# Minibinder variants against an NYN domain-containing protein

The target was an NYN domain-containing protein from Actinomycetes bacterium.

Target sequence: MGPIGGPRTENAMREYGRAYHLVDIENLLALTHGIPVWADARSLYNSVAGVEDDDLLFVAADHSRWFDLKVAFPGAEVRPGYGTDGADLALINGIDLELVARRFDTVVIGSGDNRFIDVAYRARHFGLNVVVVSRPQSLSRSLASYADFVIEMPELEFAA

Starting binder sequence: MPPIVYTIYRMPPENRRRRREPEETAIVDLDRLTPEERRELHRLLRRSRDSPELDRFLERLRR

The predicted pose of the binder on its target:
Amino acid sequence: MGPIGGPRTENAMREYGRAYHLVDIENLLALTHGIPVWADARSLYNSVAGVEDDDLLFVAADHSRWFDLKVAFPGAEVRPGYGTDGADLALINGIDLELVARRFDTVVIGSGDNRFIDVAYRARHFGLNVVVVSRPQSLSRSLASYADFVIEMPELEFAA
Amino acid sequence: MPPIVYTIYRMPPENRRRRREPEETAIVDLDRLTPEERRELHRLLRRSRDSPELDRFLERLRR
């Protein structure tokens, strides 16, 4: 019996409830005016949304940022978007929320964009808790009305 | 330097004949929470829509 190890119980792994994250990182951080320090952006999102090791994280942005995001979010599924609203569609298309509800307790929407309203509505229908993380300036009131909780994203500082 | 704060809004119970408007439930200063308190906050936000446990936790933070 070595000094190794804490307990290995299934209950410990489910203590926090698993979250399924859909993150439009450009919308969330307003990346229209600068290049962020990506480690700071990841750290901020992880802190605001309470990301845990057993969460599943999908991060999308315009395809031109794809490689930088792959490096910055190594544990995430990074999805490139093409064209107007392409990042939103990359996150939304193909989601089986009934299946998500079997394995997760919460959907976290990292965007204020009204394109996520249907996802939020359907997630609630299947019994998922819905959390929206958004900048106040970009938060759709209609999207918020389908969330159980809204958490305001703090402003990320960019180097001048 | 201003603190980083969360504003948490909760949606009122569904009322099909009224517009649902988010209600501010709490303003939480992340910089004042211990790491343990941060984890507990997120745990509670994830596990229940209507949670007396969350309400008690938020009340305790206001003290």

All structures and binding outcomes here were computed, not measured.

## 1. R46Q

Against the target, the R46Q variant was predicted to perform worse than the starting design, which remained the template. Binder R46, in helix 2, had formed a salt bridge with target D55 and hydrogen bonds to the target backbone at G17, A49 and G50. The variant could not be placed reliably, probably because glutamine lacks the charge and reach for that network.

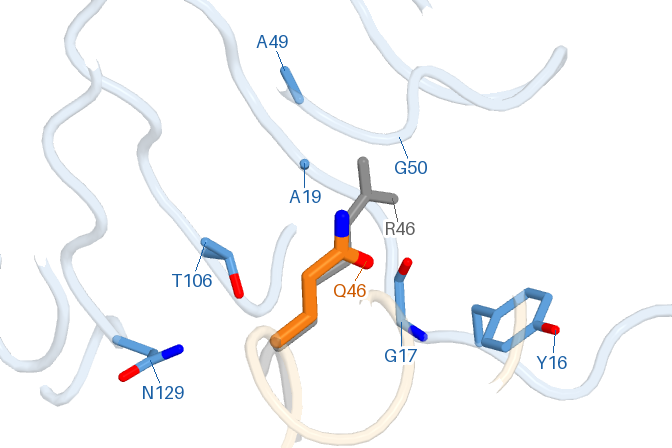
R46Q near target G17, A49 and G50, with the old side chain gray, the new one orange and target residues blue. These views use one predicted model apiece and draw its polar contacts as dashes; the text follows the consensus of the predictions, so the two can differ.

## 2. R46E

With R46E, predicted binding suffered, and the edit was dropped. No dependable binding position emerged. Glutamate cannot donate arginine's hydrogen bonds, and its charge would probably repel target D55.

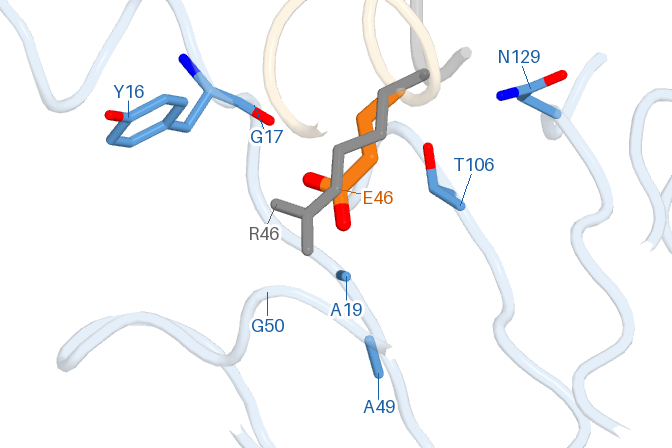
R46E near target G17, A49, G50 and T106.

## 3. T7R

The predicted effect of T7R was neither stronger nor weaker binding, so the template stood. Binder position 7, in strand 1, kept its backbone hydrogen bond with target E152. Arginine added a salt bridge to that residue without evident benefit.

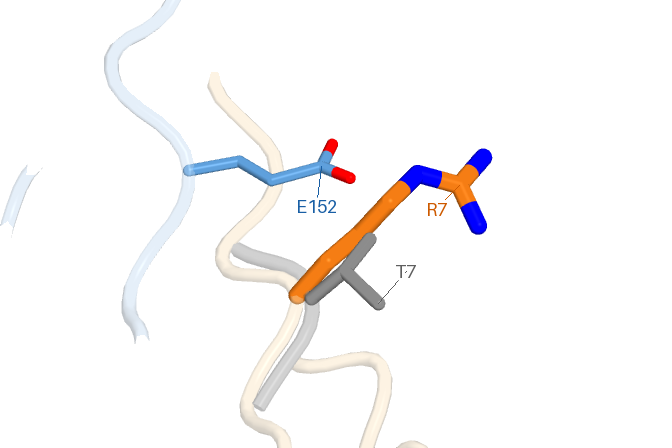
T7R beside target E152.

## 4. L30I+R46E

The L30I+R46E form was predicted to grip the target less tightly and was set aside. Binder loop residue L30 had only grazed target S47, and the variant had no trustworthy placement. R46E had been unfavorable alone and could account for the loss, leaving the effect of L30I unknown.

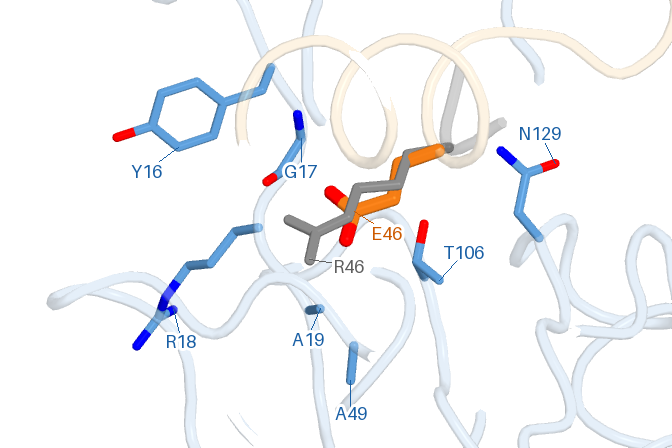
R46E among target Y16, G17, A19 and T106.

## 5. I4L

When I4L was applied, computed binding stayed flat, and the edit was not kept. Leucine in this binder loop retained the packing against target P154 and reached L156 too. Elsewhere, binder R20 gained a hydrogen bond to the backbone of target A147, while binder Y6 lost those to target S47 and V48.

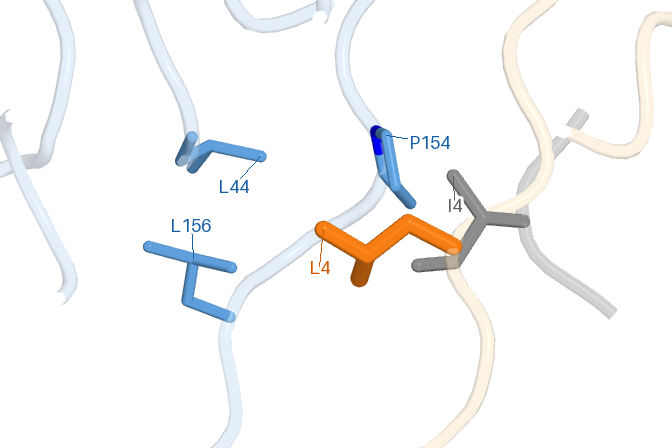
I4L near target L44, P154 and L156.

## 6. I8L

Against the target, the I8L variant was predicted to perform far better than the template and replaced it. Isoleucine in binder strand 1 had only brushed target F149 and V150, whereas leucine packed against F149. Branching farther from the backbone may have suited that aromatic ring. Binder L30 also settled against target S47, although binder I4 lost its packing with target P154 and binder Y6 its hydrogen bonds to the target backbone.

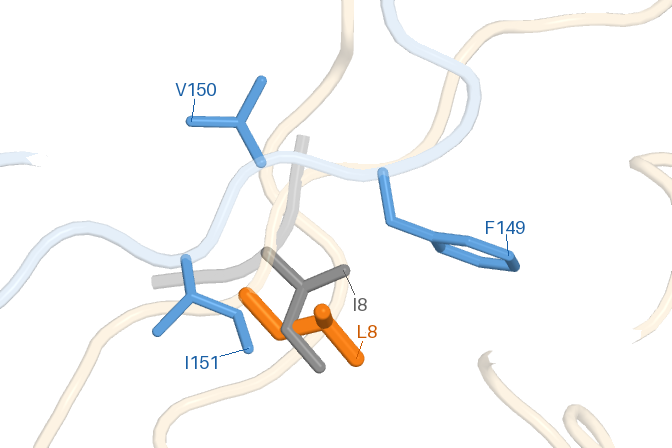
I8L beside target F149, V150 and I151.

## 7. L8V+L30Y

With L8V+L30Y, modelled binding suffered, and neither edit was kept. Valine at binder position 8 merely skimmed target F149, while tyrosine at binder position 30 still rested against target S47. The shorter valine was a plausible cause, though the edits were not separated.

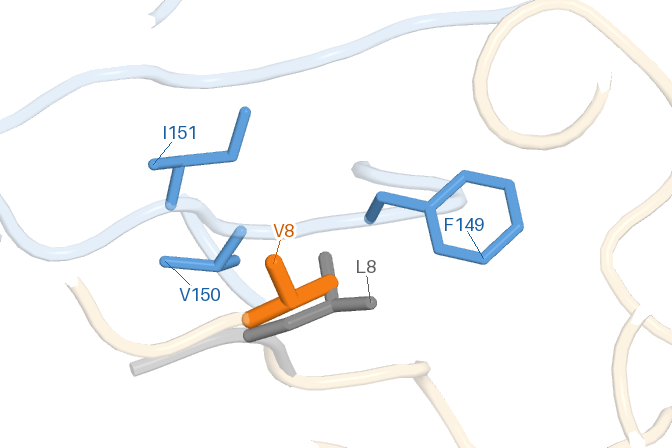
L8V beside target F149, V150 and I151.

## 8. Y6R

The predicted effect of Y6R was far weaker binding, so the template stood. Binder Y6, in strand 1, had lain against target V48 and I151. Arginine instead formed a salt bridge with target E152, the binder shifted, and its L8 lost the packing with target F149. A charge pair apparently could not replace cover for that hydrophobic patch.

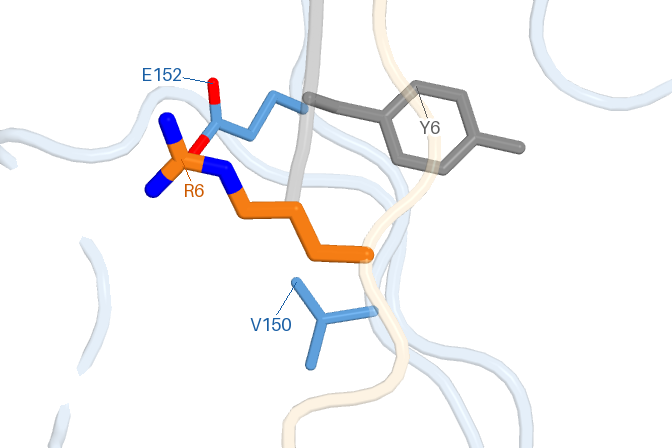
Y6R near target V150 and E152, with the old binder laid onto the new pose.

## 9. E36K

The E36K form was predicted to grip the target about as tightly as the template and was not adopted. Neither side chain at this position in binder helix 2 made a lasting target contact. New contacts elsewhere, including binder R43 against target E15, brought no clear advantage.

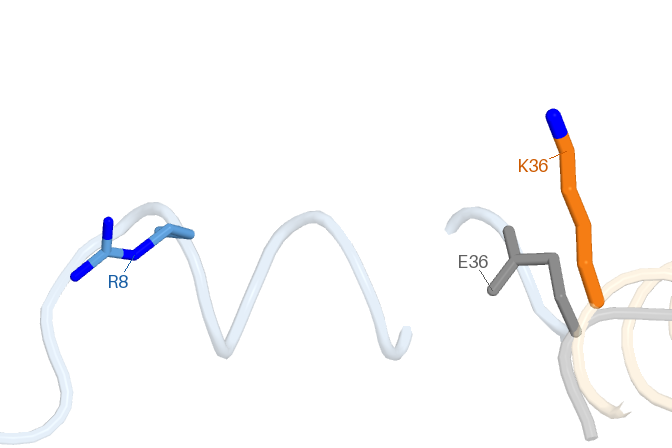
E36K with target R8.

## 10. T7R

When T7R was applied to the template carrying I8L, computed binding stayed flat, and threonine was retained. Arginine packed against target E152 and preserved the backbone hydrogen bond. In both backgrounds, backbone pairing seemed to matter more here than the side chain.

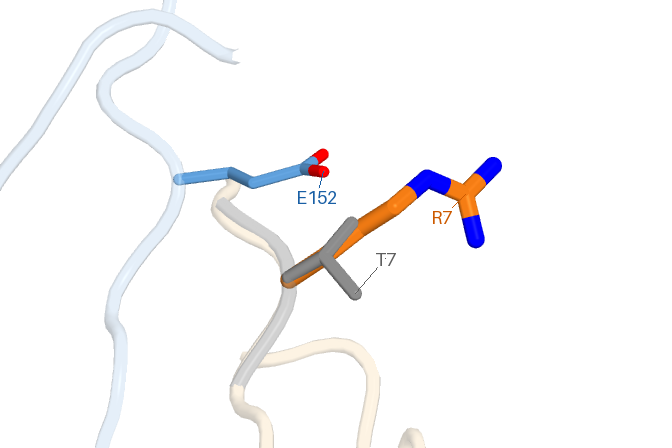
T7R next to target E152.

## 11. H42R+R47H

Against the target, the H42R+R47H variant was predicted to perform far worse than the template and was dropped. In binder helix 2, H42 had hydrogen-bonded to the backbone of target S47 and V48 and packed against target A49 and G50, while binder R47 made only glancing contacts. The variant could not be positioned with confidence. Losing histidine's close fit at position 42 seemed the likelier cause, but neither edit was tested alone.

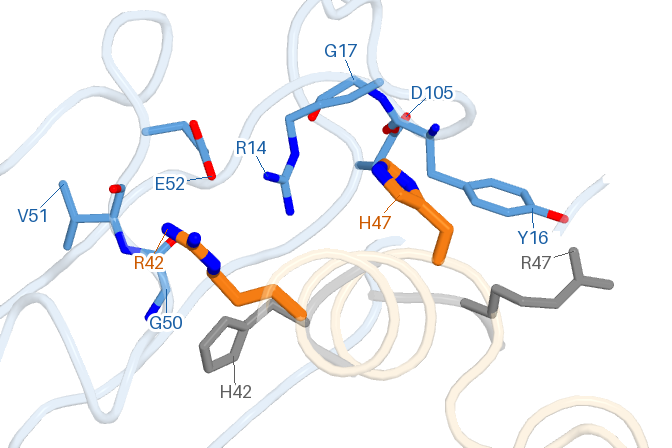
H42R+R47H near target Y16, G50 and D105, with the variant laid onto the earlier design's pose.

## 12. M11D

With M11D, predicted binding suffered greatly, and methionine stayed. Binder M11, in the loop after strand 1, had packed against target S145 and D148 and paired with the backbone of D148. Aspartate left the binding position uncertain, perhaps because it removed that packing and brought a negative charge near target D148.

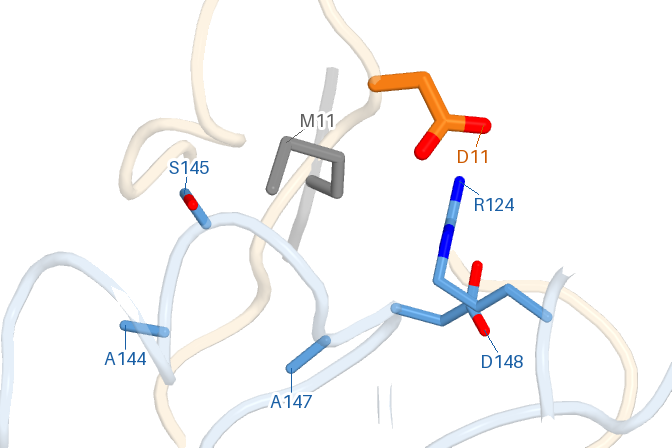
M11D near target S145 and D148, with the variant laid onto the earlier design's pose.

## 13. R10F

The computed effect of R10F was far weaker binding, so the template stood. Binder R10, in strand 1, had lain against target F149. Although phenylalanine can pack with another aromatic ring, the variant found no reliable placement. The contacts did not explain so large a loss.

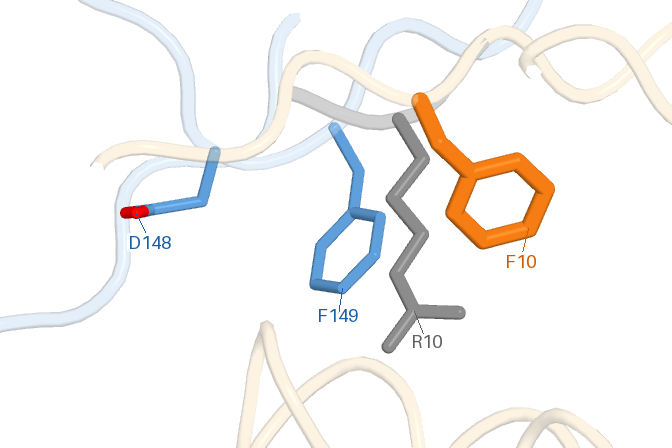
R10F beside target D148 and F149.

## 14. Y6I+R19G

The Y6I+R19G form was predicted to grip the target more tightly and became the template. Isoleucine preserved the hydrophobic packing of binder position 6 against target V48 and I151. Glycine at binder loop position 19 gave up most of the contact with target S145, while binder R16 gained a salt bridge with target D148 and packed against target R124 despite their like charges. A more flexible loop may have let R16 approach, but neither edit could be credited alone.

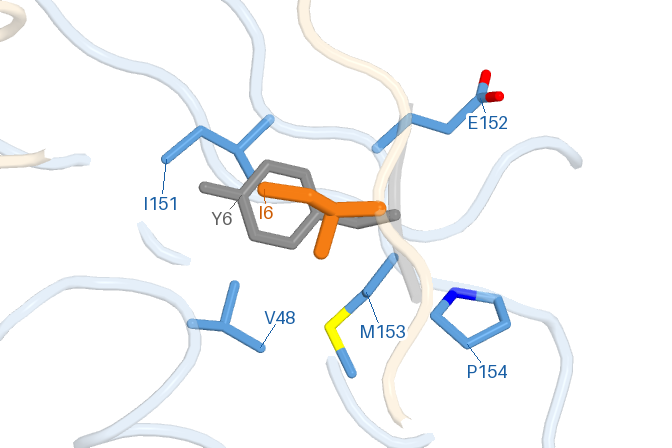
Y6I near target V48, I151 and E152.

## 15. Y9N+E21G

When Y9N+E21G was applied, predicted binding went down, and both edits were dropped. Binder Y9, in strand 1, had paired with the backbone of target V150 and hydrogen-bonded to target E152. Asparagine bonded instead to target S145, A147 and D148, while glycine removed the salt bridge from binder loop residue E21 to target R141. The binder shifted and its T7 lost the backbone bond to target E152, suggesting that the edits together disturbed the strand alignment.

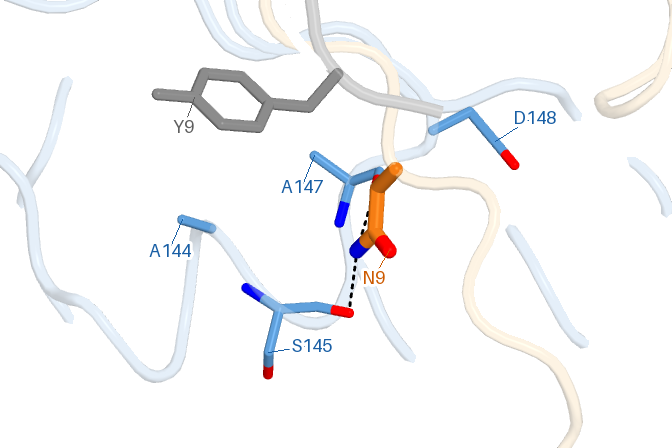
Y9N near target S145, A147 and D148, with the old binder laid onto the new pose.

## 16. T25I

Against the target, the T25I variant was predicted to perform better than the template and was carried forward. Threonine in binder strand 2 had made no persistent target contact, whereas isoleucine lightly touched target F149. Binder R16 also gained a hydrogen bond to the backbone of target S145. A more hydrophobic setting for F149 may have helped, though so light a contact was only a partial explanation.

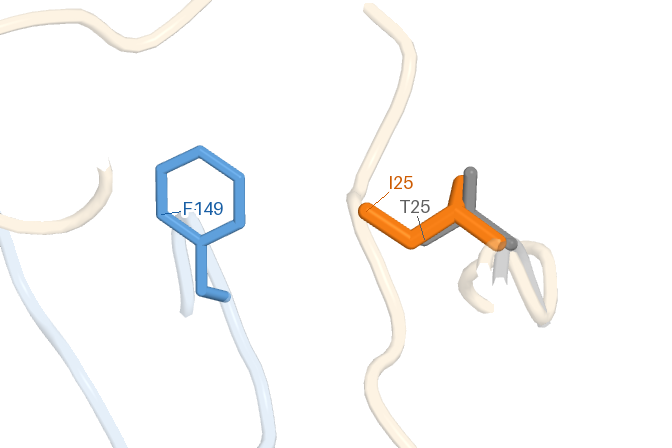
T25I near target F149.

## 17. S48G

With S48G, modelled binding was essentially unaffected, and serine stayed. This binder loop position grazed target F149 before the edit, and target N129, D148 and F149 afterward. Binder M11 lost its packing with target S145, and binder R49 its hydrogen bond to target L128, at no evident cost.

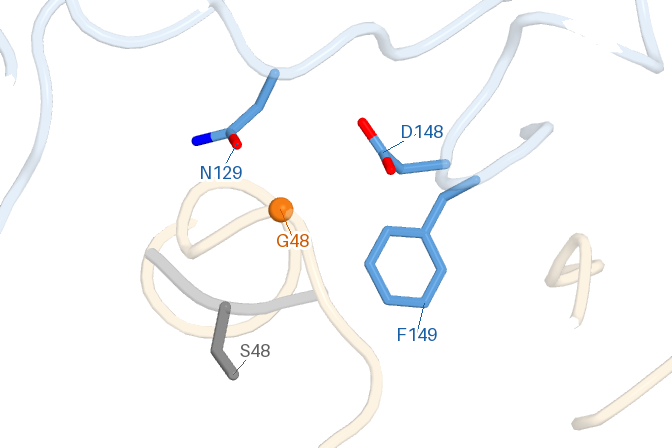
S48G near target N129, D148 and F149.

## 18. V5I

The predicted effect of V5I was neither stronger nor weaker binding, so the template stood. Both side chains, in binder strand 1, only brushed target E152 and P154, so the added carbon apparently found little to pack against.

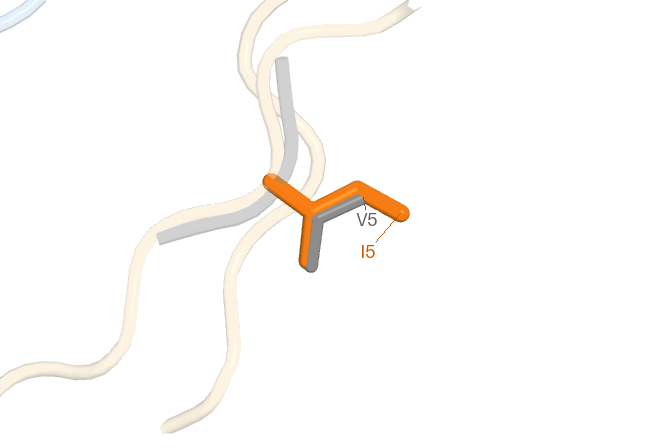
V5I, with no target residue close enough to be drawn.

## The best design and what the target favored

The best design carried Y6I+I8L+R19G+T25I. It was predicted to bind far better than the starting design, and its interface was modelled with confidence.

Final binder sequence: MPPIVITLYRMPPENRRRGREPEEIAIVDLDRLTPEERRELHRLLRRSRDSPELDRFLERLRR

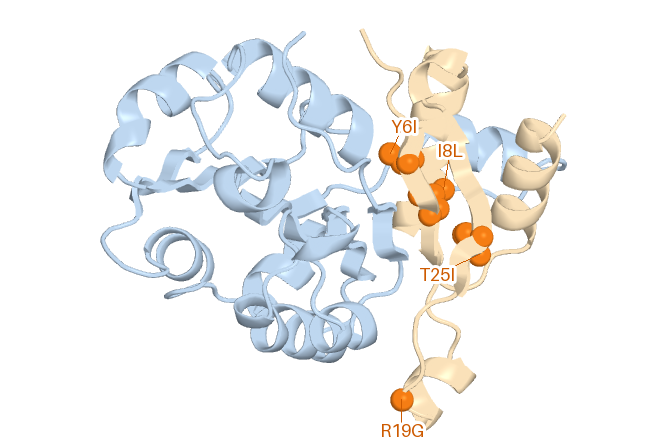
The whole final complex, with the target pale blue, the binder pale orange and side chains that differ from the start as orange spheres.

The predictions favored a binder strand and adjoining loop laid along the target, with binder T7, Y9 and M11 making backbone hydrogen bonds to target E152, V150 and D148. Hydrophobic side chains supported this pairing: isoleucine or tyrosine at binder position 6 against target V48 and I151, leucine rather than isoleucine or valine at binder position 8, and methionine rather than aspartate at 11. In the final complex binder L8 lay against target I151, while target F149 was covered by binder R10, L45 and L54, with I25 nearby.

They also favored polar side chains that could bond to the target backbone. Binder H42 and R46 did so around target G50, with R46 also pairing with target D55, and binder R16 and R49 did so while pairing with target D148.

The predictions argued against glutamine or glutamate at binder position 46, arginine at 6, phenylalanine at 10 and aspartate at 11. L8V+L30Y, H42R+R47H and Y9N+E21G were unfavorable as pairs, and the edits tried at binder positions 4, 5, 7, 36 and 48 made little difference. Overall, they favored a close hydrophobic fit around target F149 and I151, with the strand pairing and the binder's R46 network intact.